# Nanobody changes at the helical face of a Flavobacteriaceae toxin

The target was a toxin from Flavobacteriaceae, possibly a single domain of the full protein. Its site was mostly helical, offering hydrophobic side chains alongside polar and charged ones. All structures and binding outcomes described here were computed rather than measured.

Target sequence: MGNYKLSSRATVDISDIYMYGINKFGVKLSKSYVLELHQNLNLLIKHKELWRPAFYIKNGLFKYSYKSHIIFFVEDEHFVFISRILHKTMDFRSHL

Starting nanobody sequence: EVQLAESGGGLVEPGGSLRLSCAASGRTLGGLPMGWGRQAPGKQRELVATILGTGSLLYVDSVKGRFTISRDNAKNTVYLQMNSLKPEDTAVYYCNAYRVTVTSFKADSWGQGTQVTVSS

Backbone model:
């Protein structure tokens, strides 16, 4: 497993995270957070021991927590598909 | 590629109102966060209002309570309602859409801008 792909919804999620962070914390901190998030996506695909089941939401769904956000993803034959990246305080069922 | 067209700027007296529009054409924006920035002469461009993909609204303090951002997805258009305008609101107003990638943190698209001038 050497690759991940972002869903169109996950791309919007990351873009929202960046823009929210700029508004609340400034460009520097927001950019750093997003860069770290991408680094954790790369870590995630190499280390299945970090995966947590989220089957109570949807069969085959996994999750991984990074700071204020939870990454939701599924495993495909050749890659990890990132479905959503949601803030910890969100109602995941309404977004998944 | 997305093309953005701002309109609705003009000359207005202090206390007046204007409504800016930003029509998007070309590639579908896909629910991306969109916003309005402004640049006054001799100043850096600043973001003033943002509507997130979630629908949440963000404003800078200087415009809170006076400006309202909204989106009409059917028309692929974003609006900025500006009330109680002040001379310090004078600037070129730019609409933008943000698509953040691993390699890019710049606005995905910016329009040509629309001039807003507030003077007596």
């Amino acid at each position: 497993m050497g690759n991940y792909k972002l869903s169109s919804r996950a791309t919007v999620d990351i873009s929202d995270i960046y823009m929210y962070g700029i508004n609340k914390f400034g460009v520097k901190l927001s950019k750093s957070y997003v860069l770290e998030l991408h680094q954790n996506l790369n870590l995630l695909i190499k280390h299945k021991e970090l995966w947590r089941p989220a089957f109570y939401i949807k069969n085959g769904l996994f999750k991984y927590s990074y700071k204020s956000h939870i990454i939701f993803f599924v495993e495909d034959e050749h890659f990890v598909f990132i479905s959503r990246i949601l803030h910890k305080t969100m109602d995941f069922r309404s977004h998944l | 590629e997305v093309q953005l067209a701002e309109s609705g700027g003009g000359l207005v007296e202090p206390g007046g109102s204007l409504r800016l529009s930003c029509a998007a054409s070309g590639r579908t924006l896909g629910g991306l966060p969109m916003g309005w920035g402004r640049q006054a002469p001799g100043k850096q461009r600043e973001l003033v209002a943002t509507i997130l993909g979630t629908g949440s609204l963000l404003y800078v303090d200087s415009v809170k309570g006076r400006f309202t951002i909204s989106r009409d997805n059917a028309k692929n258009t974003v609006y900025l309602q500006m009330n109680s305008l002040k001379p310090e609101d004078t600037a070129v107003y730019y609409c933008n859409a943000y698509r953040v990638t691993v390699t890019s943190f710049k606005a995905d698209s910016w329009g040509q801008g629309t001039q807003v001038t507030v003077s007596s």

Residues are numbered sequentially along each chain, rather than by an antibody scheme. Initially, the nanobody's CDR1 and CDR2 loops lay around the toxin's Asp16 and Met19, while CDR3 reached across Tyr18 toward Leu35 and His38. Each design was built from, and compared with, the best one so far, called the template.

## Design 1: G53H and Y59K

With the template as the point of comparison, the predicted binding outcome for G53H and Y59K was a large loss. In CDR2, Gly53 had made a backbone hydrogen bond to the toxin's Asp16, while Tyr59 only grazed its Asn23. Histidine may have crowded that close backbone approach, but no reliable pose emerged to show this.

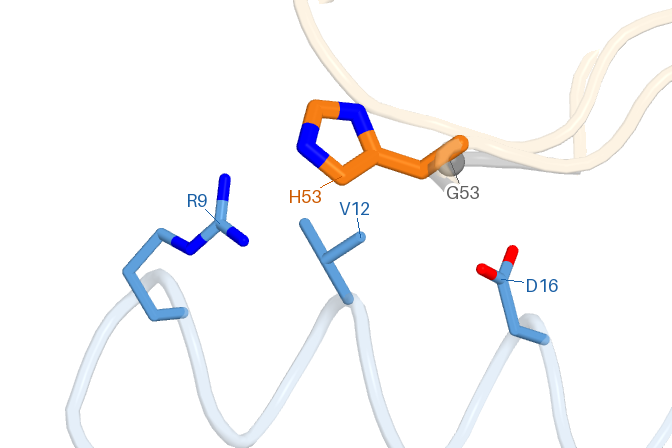
G53H near the toxin's Arg9, Val12 and Asp16, with the old side chain gray, the new one orange and target residues blue. Dashes in these pictures mark polar contacts in a single prediction; the text goes by what most predictions agree on, which may be fewer bonds.

## Design 2: L52K and V100N

Calculations indicated that L52K with V100N strongly disfavored complex formation. Leu52 of CDR2 had rested against the toxin's Asp16. Val100 of CDR3 had packed on its Ile14, Ser15 and Tyr18, with a backbone hydrogen bond to Ser15. The new pose was uncertain, but losing two nonpolar side chains plausibly outweighed any attraction between lysine and Asp16.

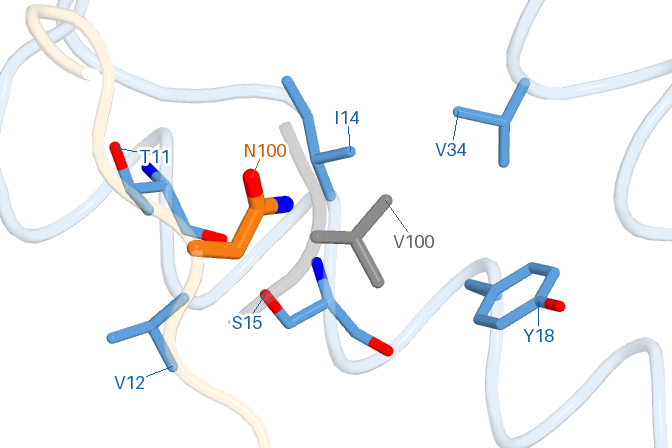
V100N laid onto the template's pose, with the toxin's Thr11, Val12, Ile14, Ser15, Tyr18 and Val34.

## Design 3: G30I, T54Y and R99T

Together, G30I, T54Y and R99T were a large predicted loss for binding. Gly30 of CDR1 had brushed the toxin's Val12, the backbone of Thr54 in CDR2 had bonded to Asp16, and Arg99 of CDR3 had leaned on Thr11. Tyrosine may have been too bulky beside Asp16, although the design could not be placed with confidence and any of the changes could have contributed.

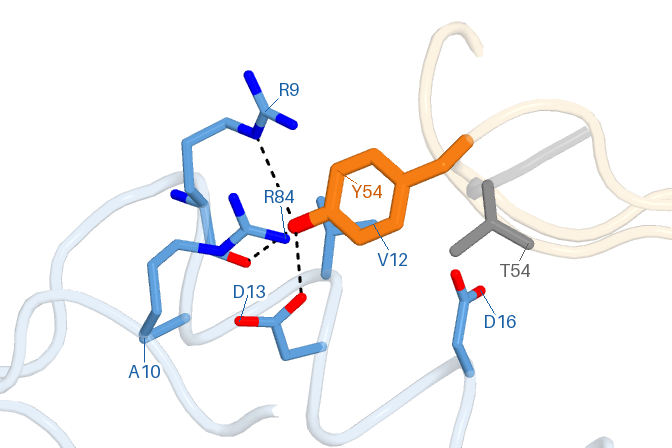
T54Y with the toxin's Arg9, Ala10, Val12, Asp13, Asp16 and Arg84.

## Design 4: T50N and F105L

T50N with F105L amounted to a steep downgrade in modelled binding, leaving no dependable pose. Thr50 of CDR2 had packed on the toxin's Met19, and Phe105 of CDR3 had spanned its Tyr18, Lys31, Val34 and Leu35. Asparagine lacks threonine's methyl group and leucine is smaller than phenylalanine, so both changes may have thinned the hydrophobic packing.

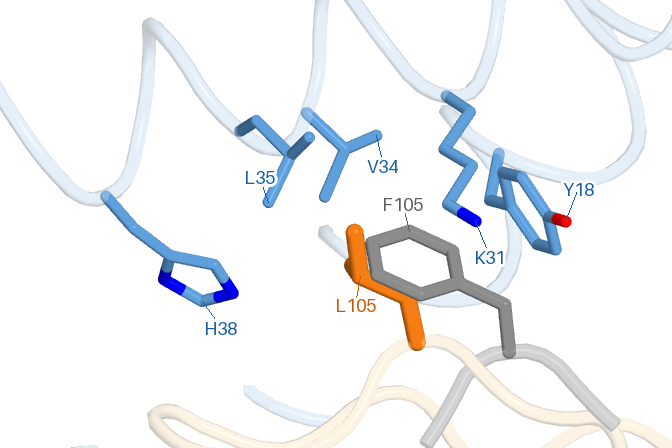
F105L with the toxin's Tyr18, Lys31, Val34, Leu35 and His38.

## Design 5: L58I, R99N and F105I

Against the template, the computed outcome for L58I, R99N and F105I was a large loss. Leu58 of CDR2 had covered the toxin's Tyr20 and Asn23. The other changes shortened the side chain on Thr11 and removed the ring beside Tyr18. With no trustworthy pose, the cause remained unresolved.

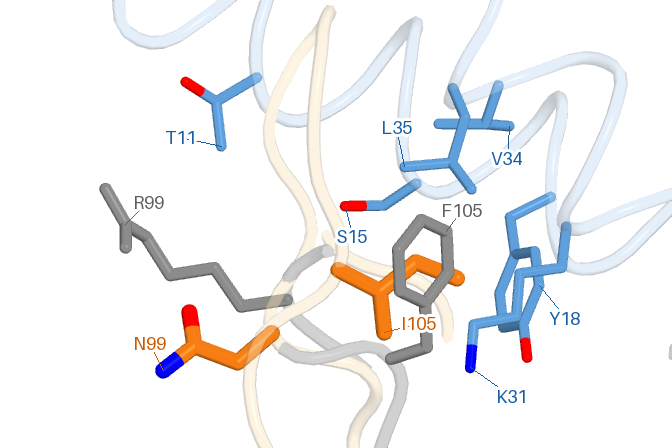
F105I and R99N laid onto the template's pose, with the toxin's Thr11, Ser15, Tyr18, Lys31, Val34 and Leu35.

## Design 6: Y98I and K106Q

Calculations indicated that Y98I with K106Q, both in CDR3, favored complex formation. Tyr98 had packed only on the toxin's Met19, whereas isoleucine also reached Ser15 and Tyr18, suggesting that a compact, branched side chain fitted the helix better. Position 106 made no lasting contact before or after, though an indirect contribution was possible.

Elsewhere, the nanobody's Thr50 gained a hydrogen bond to the toxin's Asn23, Leu52 reached Met19, and Val102 traded His38 for Tyr4. This design became the template.

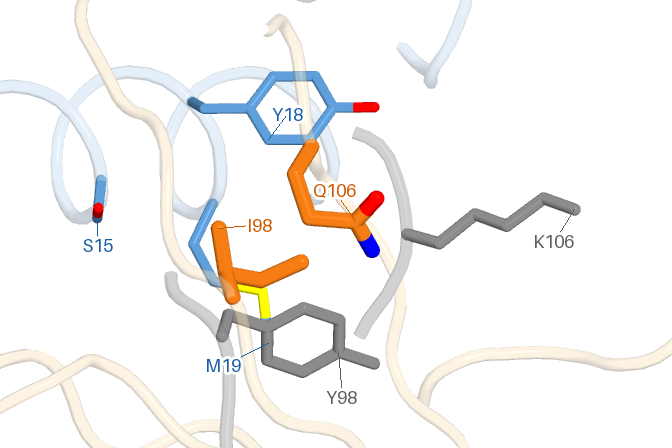
Y98I and K106Q with the toxin's Ser15, Tyr18 and Met19.

## Design 7: V100I and F105G

V100I with F105G was a large predicted loss for binding. Ile100 kept valine's contacts, including the backbone bond to the toxin's Ser15. Gly105, having no side chain, gave up the packing on Tyr18, Lys31 and Val34, and the nanobody's Ile98 also slipped off Ser15. The missing ring was the likelier cause.

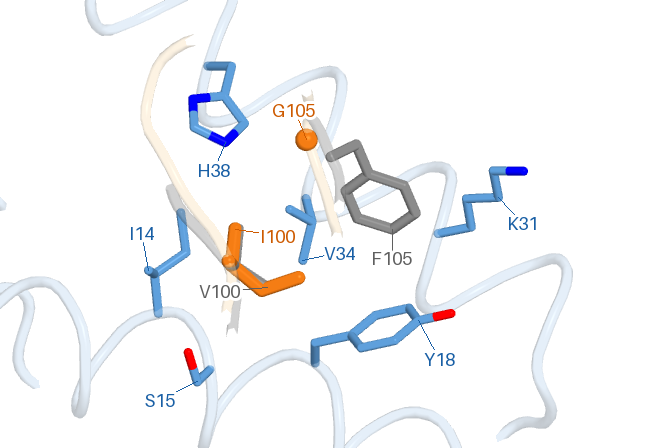
V100I and F105G with the toxin's Ile14, Ser15, Tyr18, Lys31, Val34 and His38.

## Design 8: F105W and D108T

F105W with D108T was a downgrade to modelled binding. Tryptophan kept the toxin's Tyr18 and Lys31 but exchanged Val34 for Leu35, while Thr108 in CDR3 lost aspartate's faint contact with Tyr18. The nanobody also lost the Thr50 hydrogen bond, Leu52's contact with Met19 and Ile98's with Ser15. The larger ring may have unsettled the wider interface.

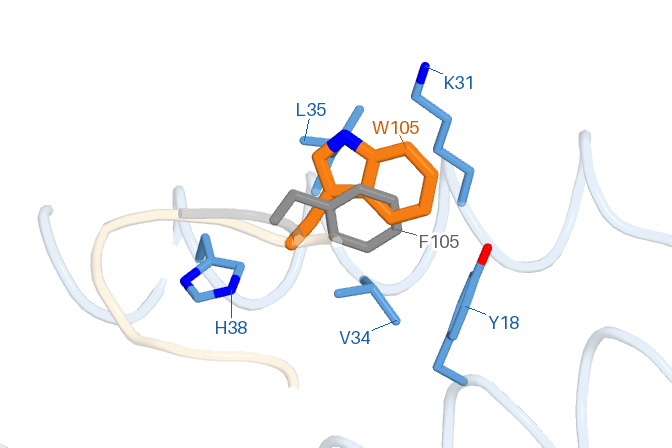
F105W with the toxin's Tyr18, Lys31, Val34, Leu35 and His38.

## Design 9: P33M and M34L

Relative to the template, the predicted outcome for P33M and M34L was a large loss. In CDR1, Pro33 had sat against the toxin's Ser15, Asp16 and Met19, while Met34 scarcely reached Met19. No reliable pose was found. Proline's compact, rigid ring may have provided a fit that flexible methionine could not.

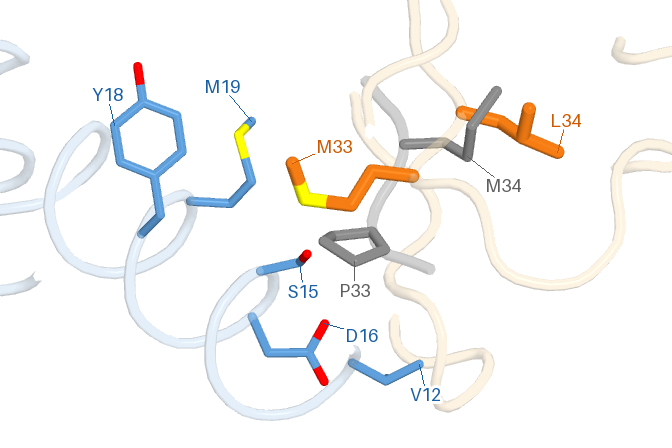
P33M and M34L with the toxin's Val12, Ser15, Asp16, Tyr18 and Met19.

## Design 10: T54S and L58I

Calculations indicated that T54S with L58I favored complex formation. Ser54 preserved the backbone bond to the toxin's Asp16, which did not require threonine's methyl group. Leu58 had packed only on Asn23 in this template, and isoleucine added Tyr20. That broader cover may have helped, though the changes were not separated. This design became the template.

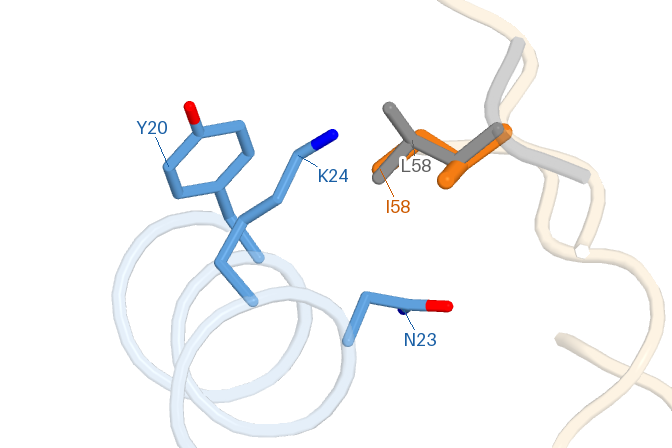
L58I with the toxin's Tyr20, Asn23 and Lys24.

## Design 11: I98F, V102P and F105I

The CDR3 changes I98F, V102P and F105I were a predicted loss for binding. Phe98 kept the toxin's Tyr18 and Met19 but lost Ser15, which tyrosine had also missed. Pro102 still met Tyr4 and Leu6, and Ile105 retained phenylalanine's partners. Elsewhere, the nanobody's framework Leu47 left the toxin's Ile22 and Arg99 left Thr11, suggesting a poorer overall fit.

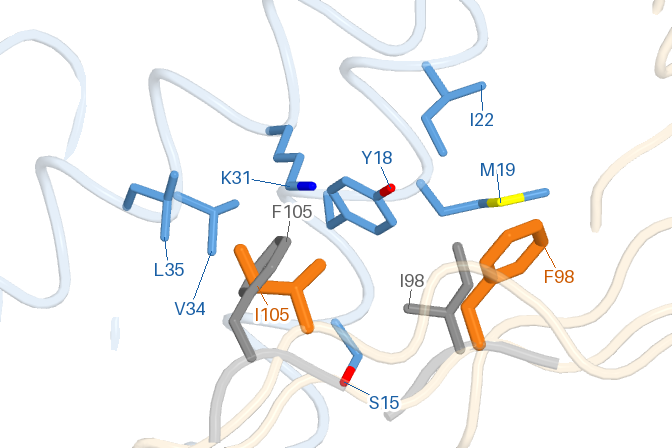
F105I and I98F with the toxin's Ser15, Tyr18, Met19, Ile22, Lys31, Val34 and Leu35.

## Design 12: S56R and S104D

S56R with S104D was essentially neutral for modelled binding. Neither serine had made a lasting contact, nor did Asp104 in CDR3. Arg56 in CDR2 reached the toxin's Tyr20 but brought positive charge near its Lys24, and the nanobody's Arg99 lost Thr11. These effects may have cancelled, and the template was retained.

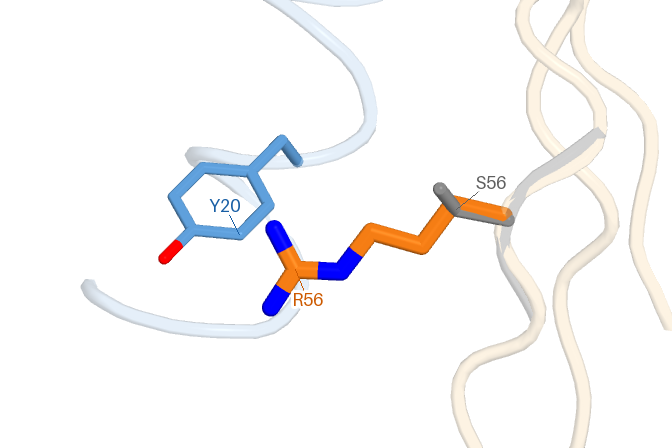
S56R with the toxin's Tyr20.

## Design 13: L32G, I58L and D108L

Compared with the template, the predicted outcome for L32G, I58L and D108L was a gain. Gly32 in CDR1 gave up most of leucine's contact with the toxin's Val12, and the restored Leu58 kept Tyr20 and Asn23. Asp108 had only skimmed Tyr18 and Ile22, whereas leucine packed on Met19, a natural partner for a nonpolar side chain.

The pose also shifted. The nanobody's Leu29 settled on the toxin's Thr11 and Val12 and Leu47 reached Asn23, while Leu47, Thr50 and Leu52 all left Met19. Trimming position 32 may have allowed this movement, but no single change could take the credit. This design became the template.

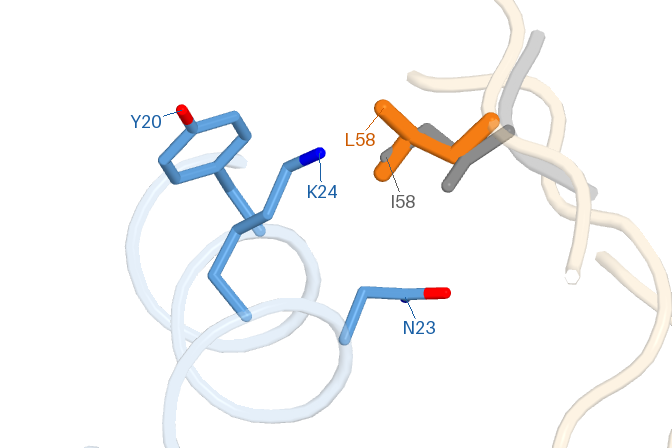
I58L with the toxin's Tyr20, Asn23 and Lys24.

## Design 14: S56R and S104D

On the new template, calculations indicated that S56R with S104D was about neutral toward complex formation. Arg56 again gained the toxin's Tyr20. Ser104 had grazed Leu6 and His38, and aspartate grazed only His38. The nanobody's Gln106 lost a contact with Tyr18, perhaps offsetting the added packing. Neither change was kept.

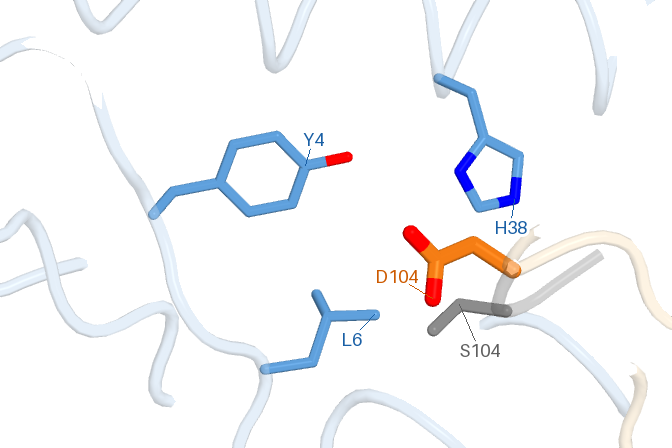
S104D with the toxin's Tyr4, Leu6 and His38.

## Design 15: L29Q, L52E and F105L

L29Q, L52E and F105L were together a large predicted loss for binding. Gln29 kept only a trace of leucine's packing on the toxin's Thr11 and Val12. Glu52 still met Asp16, but now set two negative charges together. Leu105 kept Leu35 and exchanged His38 for Lys31.

The nanobody's Gln106 also lost the toxin's Ile14 and Ser15, although Leu47 and Thr50 regained Met19. Repulsion and weaker hydrophobic packing probably both contributed.

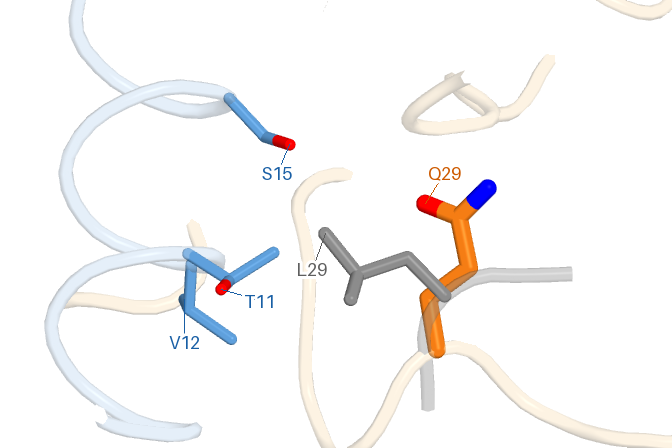
L29Q with the toxin's Thr11, Val12 and Ser15.

## Design 16: G53D, L58M and A107E

G53D, L58M and A107E made little net difference to modelled binding. Asp53 kept the backbone bond to the toxin's Asp16, packed on Val12 and formed a salt bridge with Arg9, but placed its charge near that of Asp16. Position 53 could therefore accept a side chain in this pose.

Met58 kept leucine's partners, and Glu107 in CDR3 brushed the toxin's Tyr18, which alanine had not. The nanobody's Leu47, Thr50 and Leu52 regained Met19, while Leu29 lost Val12. Gains and costs apparently balanced, and the template stood.

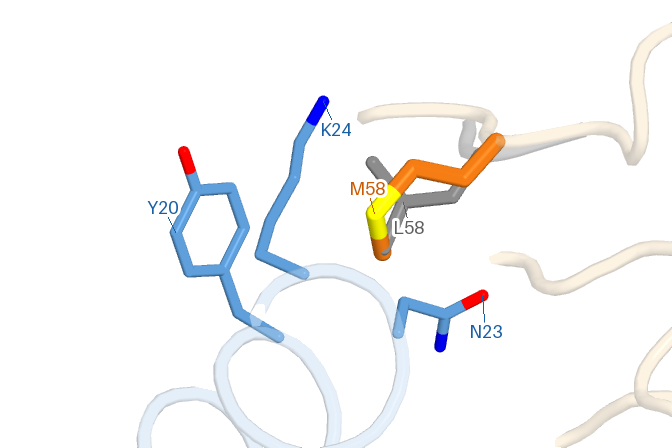
L58M with the toxin's Tyr20, Asn23 and Lys24.

## The resulting nanobody

Design 13 was the best overall, with a confidently modelled interface and far better predicted binding than the start. It carried L32G, T54S, Y98I, K106Q and D108L, with position 58 back at leucine.

Final sequence: EVQLAESGGGLVEPGGSLRLSCAASGRTLGGGPMGWGRQAPGKQRELVATILGSGSLLYVDSVKGRFTISRDNAKNTVYLQMNSLKPEDTAVYYCNAIRVTVTSFQALSWGQGTQVTVSS

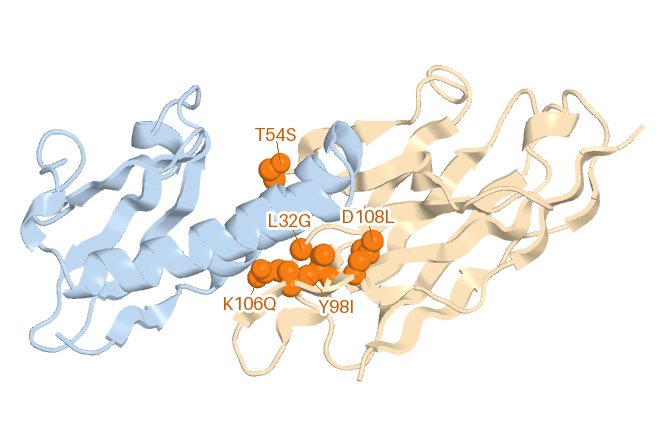
The final complex, with the toxin pale blue, the nanobody pale orange and side chains that differ from the start as orange spheres.

## What the target wanted from a binder

The predictions favored compact nonpolar side chains along the toxin's helix: the nanobody's Pro33 over Ser15, Asp16 and Met19, Ile98 over Ser15, Tyr18 and Met19, and Leu108 on Met19. Leu29 and Val100 covered the Thr11 end. Leu47 and an aliphatic residue at 58 covered the other end, around Asn23.

The favored polar contacts came from uncharged residues. The backbones of the nanobody's Gly53 and Ser54 bonded to the toxin's Asp16, Thr50 bonded to Asn23, and Gln106 bonded to His38 while packing on Ile14, Ser15 and Tyr18. Phe105 finished against the toxin's Leu35 and His38, and every design that replaced it was predicted to bind less well.

The predictions argued against charge at the nanobody's position 52, polar replacements at 29 and 100, aromatic rings at 54 and 98, and the loss of Pro33. Added charges at 56 and 104 brought no net benefit. Because changes always came in groups, these preferences remained inferences about individual positions.